The target was the bacterial bifunctional ornithine acetyltransferase/N-acetylglutamate synthase.

Target sequence: GATKLISVNVSGAKSISDARKIGKTIVSSNLVKSAIFGEDANFGRIITAIGYSGCEIDPKCTYVQLNQIPVVDKGMAVLFDEQAMSNTLTHEHVTIDVQLGLGNAAATAYGCDLSYDYVRINGSYRT

Starting nanobody, numbered sequentially: QVQLQESGGGLVQAGGSLRLSCAASGHTLSGYNMGWFRQAPGKEREFVGAILAALGITSYADSVKDRFTISRDNAKNTVYLEMNNLKPEDTAVYYCAAGDLDHSRLSRPERYKYWGQGTQVTVSS

This is the structural model for those sequences.
């Protein structure tokens, strides 16, 4: 399938370094990439990436949206329309918004739903 | 293989409280989403709530929200369901389960690979 662009907007971090690290961890997660590629609204993989970033996180202050649809609010998963979410995941651009509630720093990270190794192998076969 | 055992069930009067425990052996629970389900006689298994492996994010069925709390103690490899203000309609066998990370599917029993054997909770009026 077509490569999807993944944009991660992190706000409310204690520092720009934390915002960048969280964003990079999400876009680099193979589990997040594979969920996006499969058009699977697996926000738990996003939460896992945030938790493994090594940055200070307060779950009770954390808000997460996937394609502008809330999935976590103040540390609790929220109910969303699964069909509407799946429909948004068919688009070529997927947006993840993370608000940490810890400060005023923000950063944006970009990635795609395919691994670097997959893209490299595919390019080699097409030269 | 993860083995799960629930405990703490019993008989309680309406308005009372009870805490269920789900202890794991064989593997640590720290990498699993943990769910609680219940089944009353003659009814389908019903989602109660879940706690995600990462960050302790929780989700609850509307029928128990604000009355039930899920927590975990990684040192004891145990997940808890604290039930307050119990009602007769909470009477059921309660099961804990361990499985994959997917909010949209936390309420679906097929997403959980390992299940406990259940503990009976009976709420008298």
């Amino acid at each position: 399938g077509a490569t999807k662009l993944i944009s991660v907007n992190v706000s409310g971090a204690k520092s720009i370094s934390d915002a960048r690290k969280i964003g990079k961890t999400i876009v680099s997660s193979n589990l997040v990439k594979s969920a996006i590629f499969g058009e699977d609204a697996n926000f738990g993989r996003i939460i896992t990436a945030i938790g493994y970033s090594g940055c200070e996180i307060d779950p009770k202050c954390t808000y997460v949206q996937l394609n502008q649809i809330p999935v976590v609010d103040k540390g609790m998963a929220v109910l969303f329309d699964e069909q509407a979410m799946s429909n948004t995941l068919t688009h070529e651009h997927v947006t993840i918004d993370v608000q940490l509630g810890l400060g005023n720093a923000a950063a944006t990270a970009y990635g795609c739903d395919l691994s670097y190794d997959y893209v490299r192998i595919n390019g080699s076969y097409r030269t | 293989q993860v083995q799960l055992q629930e405990s703490g069930g019993g008989l309680v009067q309406a308005g009372g409280s009870l805490r269920l425990s789900c202890a794991a052996s064989g593997h640590t629970l720290s990498g699993y989403n943990m769910g609680w389900f219940r089944q009353a006689p003659g009814k389908e298994r019903e989602f109660v709530g879940a706690i995600l492996a990462a960050l302790g994010i929780t989700s609850y069925a509307d029928s128990v929200k604000d009355r039930f709390t899920i927590s975990r103690d990684n040192a004891k490899n145990t997940v808890y369901l604290e039930m307050n203000n119990l009602k007769p309609e909470d009477t059921a066998v309660y099961y804990c389960a361990a499985g994959d990370l997917d909010h949209s599917r936390l309420s679906r029993p097929e997403r959980y690979k390992y299940w406990g054997q259940g503990t009976q909770v009976t709420v008298s009026s």

All structures and binding outcomes here were computed by a model, and none was measured experimentally.

The first design carried Asp102→Trp in the binder's CDR3 loop and was predicted to bind worse than the starting nanobody. The aspartate had only grazed target Asn42. With tryptophan there was no reliable model of the complex, so the cause was unclear. The starting nanobody remained the current lead.

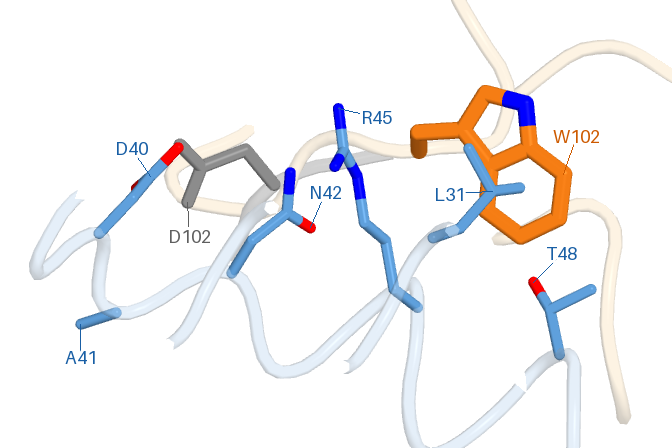
Asp102→Trp laid onto the earlier pose near target Asn42, Arg45 and Thr48, with the old side chain gray, the new one orange and target residues blue. Only one of the repeated predictions is pictured each time, with dashes for its possible hydrogen bonds; the text counts only contacts that most of the models share.

Leu101→Gln, also in CDR3, was predicted to be harmless. Both side chains merely brushed target Thr48, which suggested that little depended on hydrophobic burial here. Binder Leu55 lost its contact with target Pro59, and the mutation was not kept.

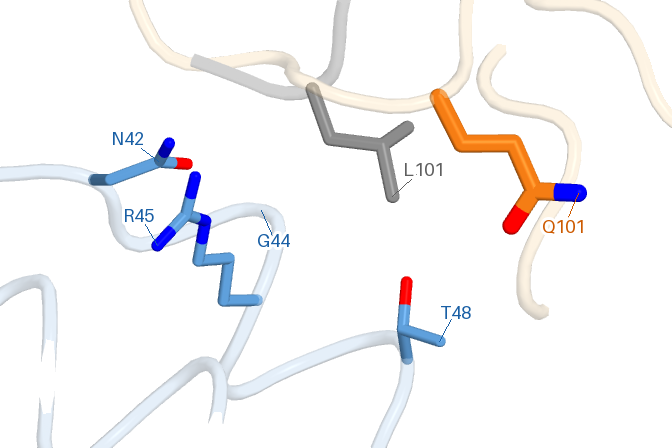
Leu101→Gln beside target Arg45 and Thr48.

In CDR2, Ile57→Asn was expected to reduce affinity greatly. The isoleucine had rested against target Val72, Gly75, Met76 and Ala77, whereas the mutant could not be placed with confidence. A polar amide probably suited this largely nonpolar patch poorly, since burying it costs hydrogen bonds to water. Isoleucine stayed.

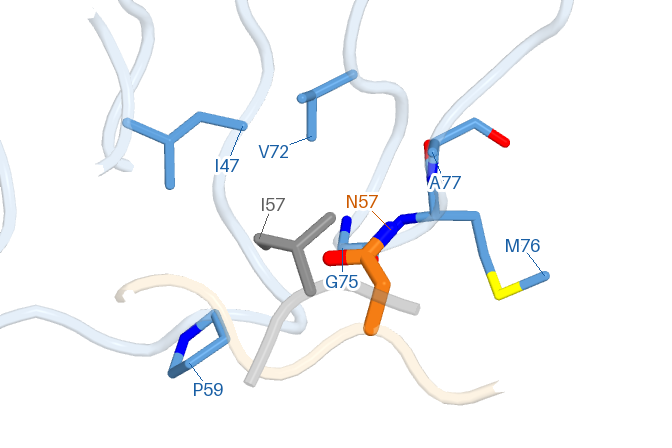
Ile57→Asn with target Val72, Gly75, Met76 and Ala77.

The next design combined Ile57→Leu with Leu101→Ile and was predicted to bind better. Leu57 kept the contacts with target Val72 and Gly75 but exchanged Met76 and Ala77 for Ile47, on a target helix. Ile101, like the leucine before it, scarcely reached target Thr48.

Elsewhere, binder framework residue Phe47 met target Leu79, binder Leu52 shifted from target Ile47 to Ala77, and binder Ser59 gained a hydrogen bond to that alanine's backbone. Binder Ala54 and Leu55 lost contact with target Thr48 and Ile50, respectively. The different branching of leucine may have resettled CDR2, but neither mutation was tested alone. Both were carried forward in the current lead.

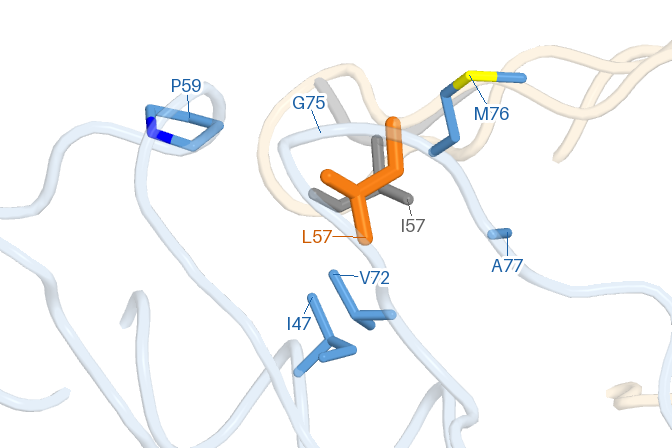
Ile57→Leu among target Ile47, Val72, Gly75 and Ala77.

Ser107→Arg in CDR3 was strongly disfavored by the calculation and was dropped. The serine had made no lasting contact with the target, and the mutant gave no trustworthy complex, so the contacts did not explain the loss.

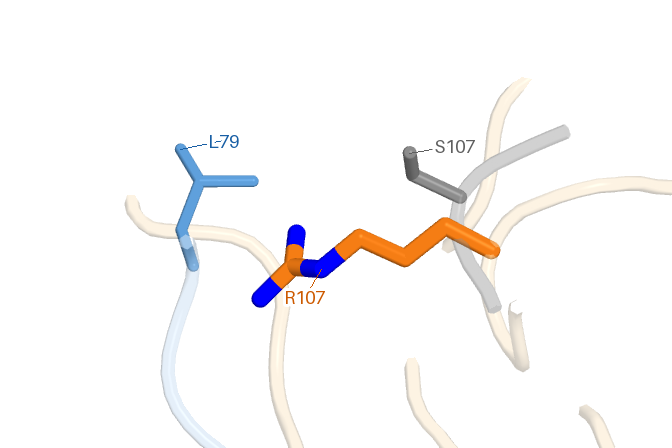
Ser107→Arg near target Leu79.

Tyr112→Met, further along CDR3, was predicted to be very harmful. The tyrosine had no steady partner on the target, yet its replacement left the binding arrangement uncertain. The ring may have supported the loop's own shape, though the contacts could not show this. Tyrosine was retained.

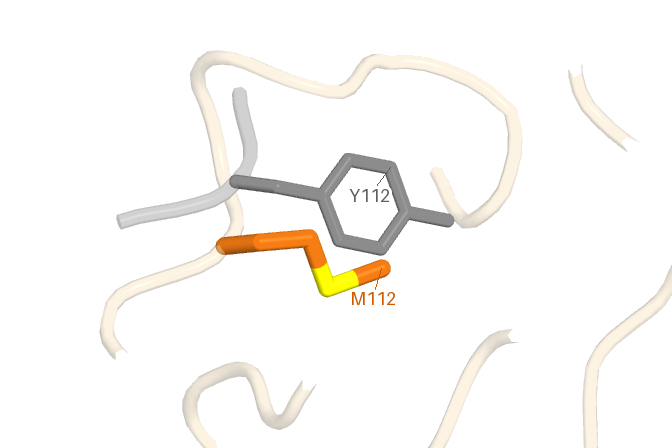
Tyr112→Met, with no target residue near enough to draw.

With Ser104→Arg in CDR3, the nanobody was predicted to bind far worse. The serine had hydrogen-bonded to the backbone of target Ala41 and lain against Asn42 and Phe43. The arginine design found no convincing placement and was discarded. A small hydroxyl group can approach a backbone closely, a fit that the long, charged side chain probably could not reproduce.

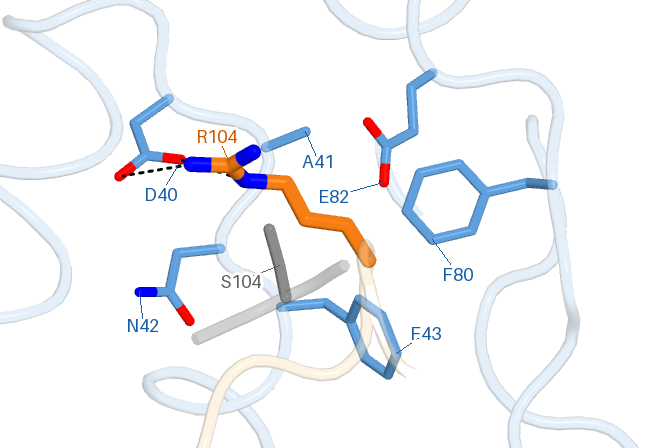
Ser104→Arg beside target Ala41, Asn42 and Phe43.

Ala54→Glu in CDR2 was expected to leave affinity about unchanged. Alanine had touched target Ile47, and glutamate reached Thr48 as well. Any benefit from the added contact may have been offset by placing a charge beside a hydrophobic residue. The current lead stood.

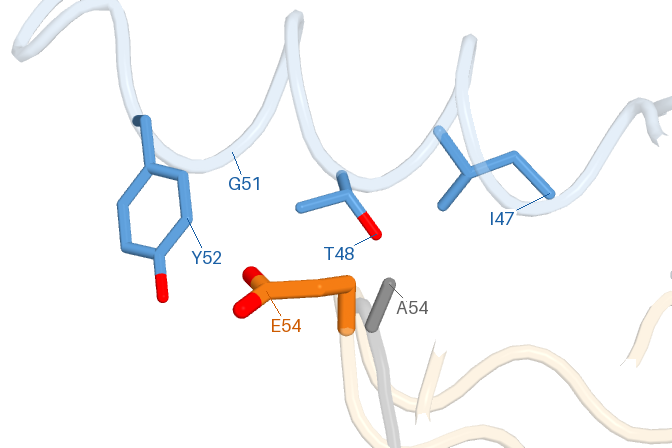
Ala54→Glu facing target Ile47 and Thr48.

Together, Leu57→Ile and Thr58→Leu were predicted to be harmless but no help. Ile57 recovered its original contacts, and the surrounding gains and losses from the earlier double mutation were reversed. Leu58 added packing against target Met76 while keeping threonine's hydrogen bonds to target Gly75 and Ala77. Those bonds joined backbone to backbone, which probably explained why they survived a change of side chain. Neither mutation was adopted.

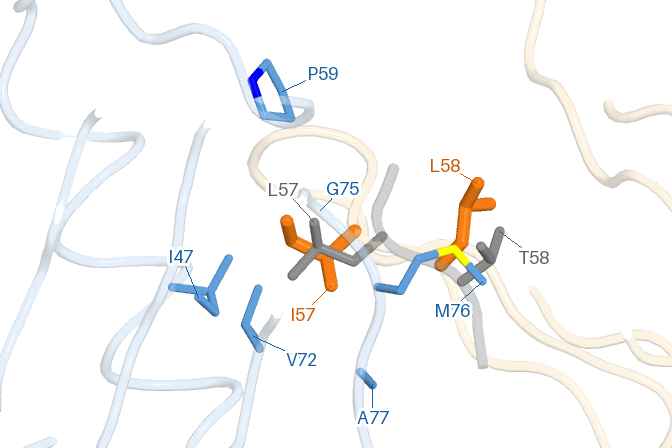
Leu57→Ile and Thr58→Leu along target Gly75, Met76 and Ala77.

Leu57→Met was heavily disfavored by the calculation. Leucine had fitted against target Ile47, Val72 and Gly75, but methionine yielded no dependable complex and was rejected. Hydrophobicity alone seemed insufficient, perhaps because a flexible, unbranched chain filled the site less well.

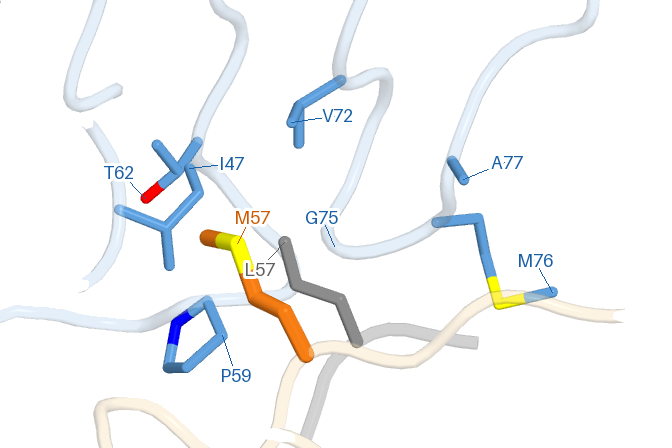
Leu57→Met among target Ile47, Val72 and Gly75.

At the same position, Leu57→Asn was predicted to be very harmful. Leucine's nonpolar contacts gave way to an uncertain placement, echoing the earlier asparagine design. Since the two residues are similar in size and shape, polarity was the likely problem. The current lead was unchanged.

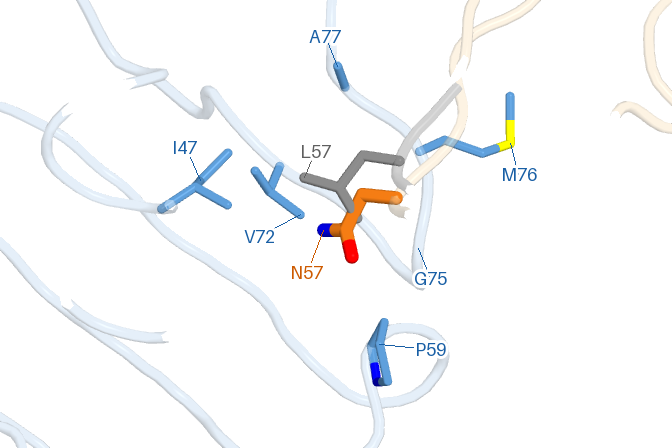
Leu57→Asn near target Ile47, Val72 and Ala77.

A design bearing Leu57→Phe was predicted to bind much worse, and it too lacked a well-defined complex. The rigid ring may have been too large for the space that leucine occupied between target Ile47 and Val72. Leucine was kept.

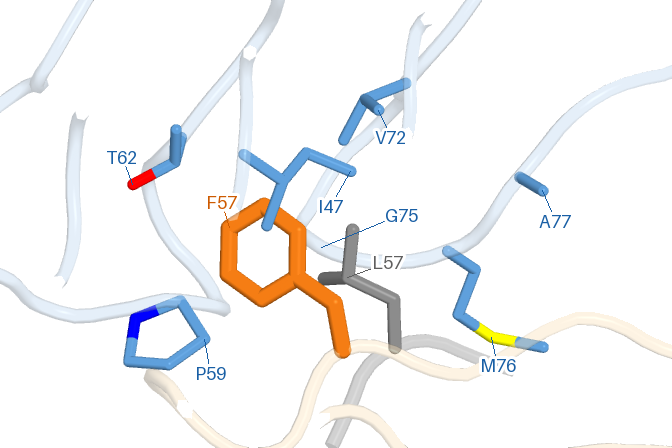
Leu57→Phe with target Ile47, Pro59 and Val72.

Ala54→Val was expected to enhance affinity greatly. Where alanine had met only target Ile47, valine lay against both Ile47 and Thr48. Binder Leu57 also gained contact with target Ala77, while binder Leu55 and Ser59 stopped packing against target Ile47 and Ala77, respectively. Glutamate had reached the same helix residues without benefit, so the advantage probably came from covering them with a compact, nonpolar group. This design became the current lead.

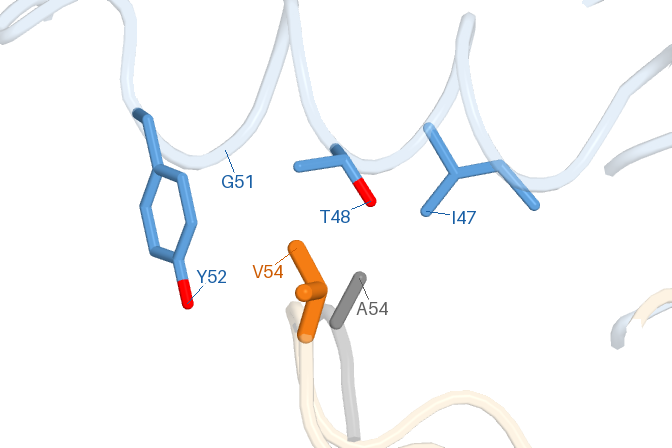
Ala54→Val facing target Ile47 and Thr48.

Asp102→Trp, made this time in the new lead, was predicted to be harmful. In this background the aspartate had formed a salt bridge with target Arg45. Tryptophan instead lay against target Leu31, Arg45 and Thr48, and the backbones of binder Trp102 and His103 hydrogen-bonded to target Asn42. The broader contact apparently did not repay the loss of the charge pair, and aspartate stayed.

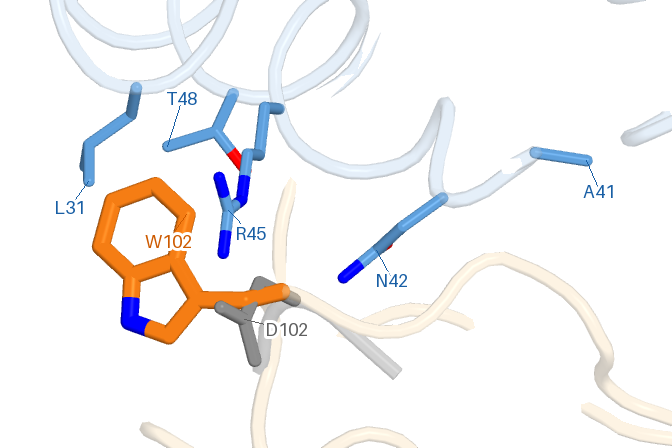
Asp102→Trp beside target Leu31, Asn42, Arg45 and Thr48.

The neighboring mutation His103→Asp was favored by the calculation. Histidine had made no persistent target contact, and aspartate only skimmed target Asn42, so the effect was probably indirect. Binder Asp102 gained packing against target Arg45 and a hydrogen bond to target Thr48. Binder Arg105 came to rest against target Asn42 but lost a salt bridge with target Glu82, and binder Ser104 lost its bond to the backbone of target Ala41. CDR3 seemed to have settled into a better overall fit, and the mutation was kept.

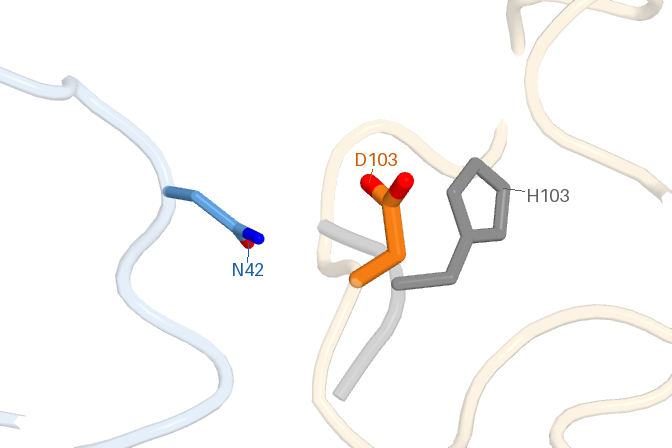
His103→Asp near target Asn42.

This last design was the best overall. It carried Ala54→Val, Ile57→Leu, Leu101→Ile and His103→Asp, had a confidently modelled interface, and was predicted to bind far better than the starting nanobody.

Final sequence: QVQLQESGGGLVQAGGSLRLSCAASGHTLSGYNMGWFRQAPGKEREFVGAILAVLGLTSYADSVKDRFTISRDNAKNTVYLEMNNLKPEDTAVYYCAAGDIDDSRLSRPERYKYWGQGTQVTVSS

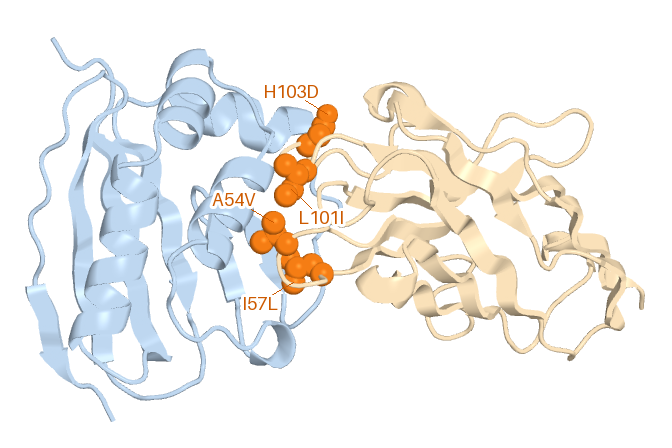
The final complex, with the target pale blue, the binder pale orange and the mutated side chains as orange spheres.

The predictions favored a binder that covered the nonpolar surface around target Ile47, Val72 and Ala77 with aliphatic CDR2 side chains. Valine was the best residue tried at binder position 54, flanked by Leu52 and Leu55, and position 57 called for leucine or isoleucine. Binder position 58 paired its backbone with target Gly75 and Ala77 as either threonine or leucine, while binder Ser59 and Phe47 extended the interface to target Leu79.

In CDR3, the favored design relied on polar contacts. Binder Ser104 hydrogen-bonded to target Asn42 and the backbone of Phe43 and Gly44. Binder Asp102 engaged target Asn42, Arg45 and Thr48, with aspartate preferred to histidine beside it at 103. Binder Arg105 and Arg108 formed salt bridges with target Asp40 and Glu82, respectively.

In the binder, the calculations argued against asparagine, methionine or phenylalanine at 57, tryptophan at 102 and arginine at 104. They also disfavored arginine at 107 and methionine at 112, so a lack of target contact did not make a position safe to change.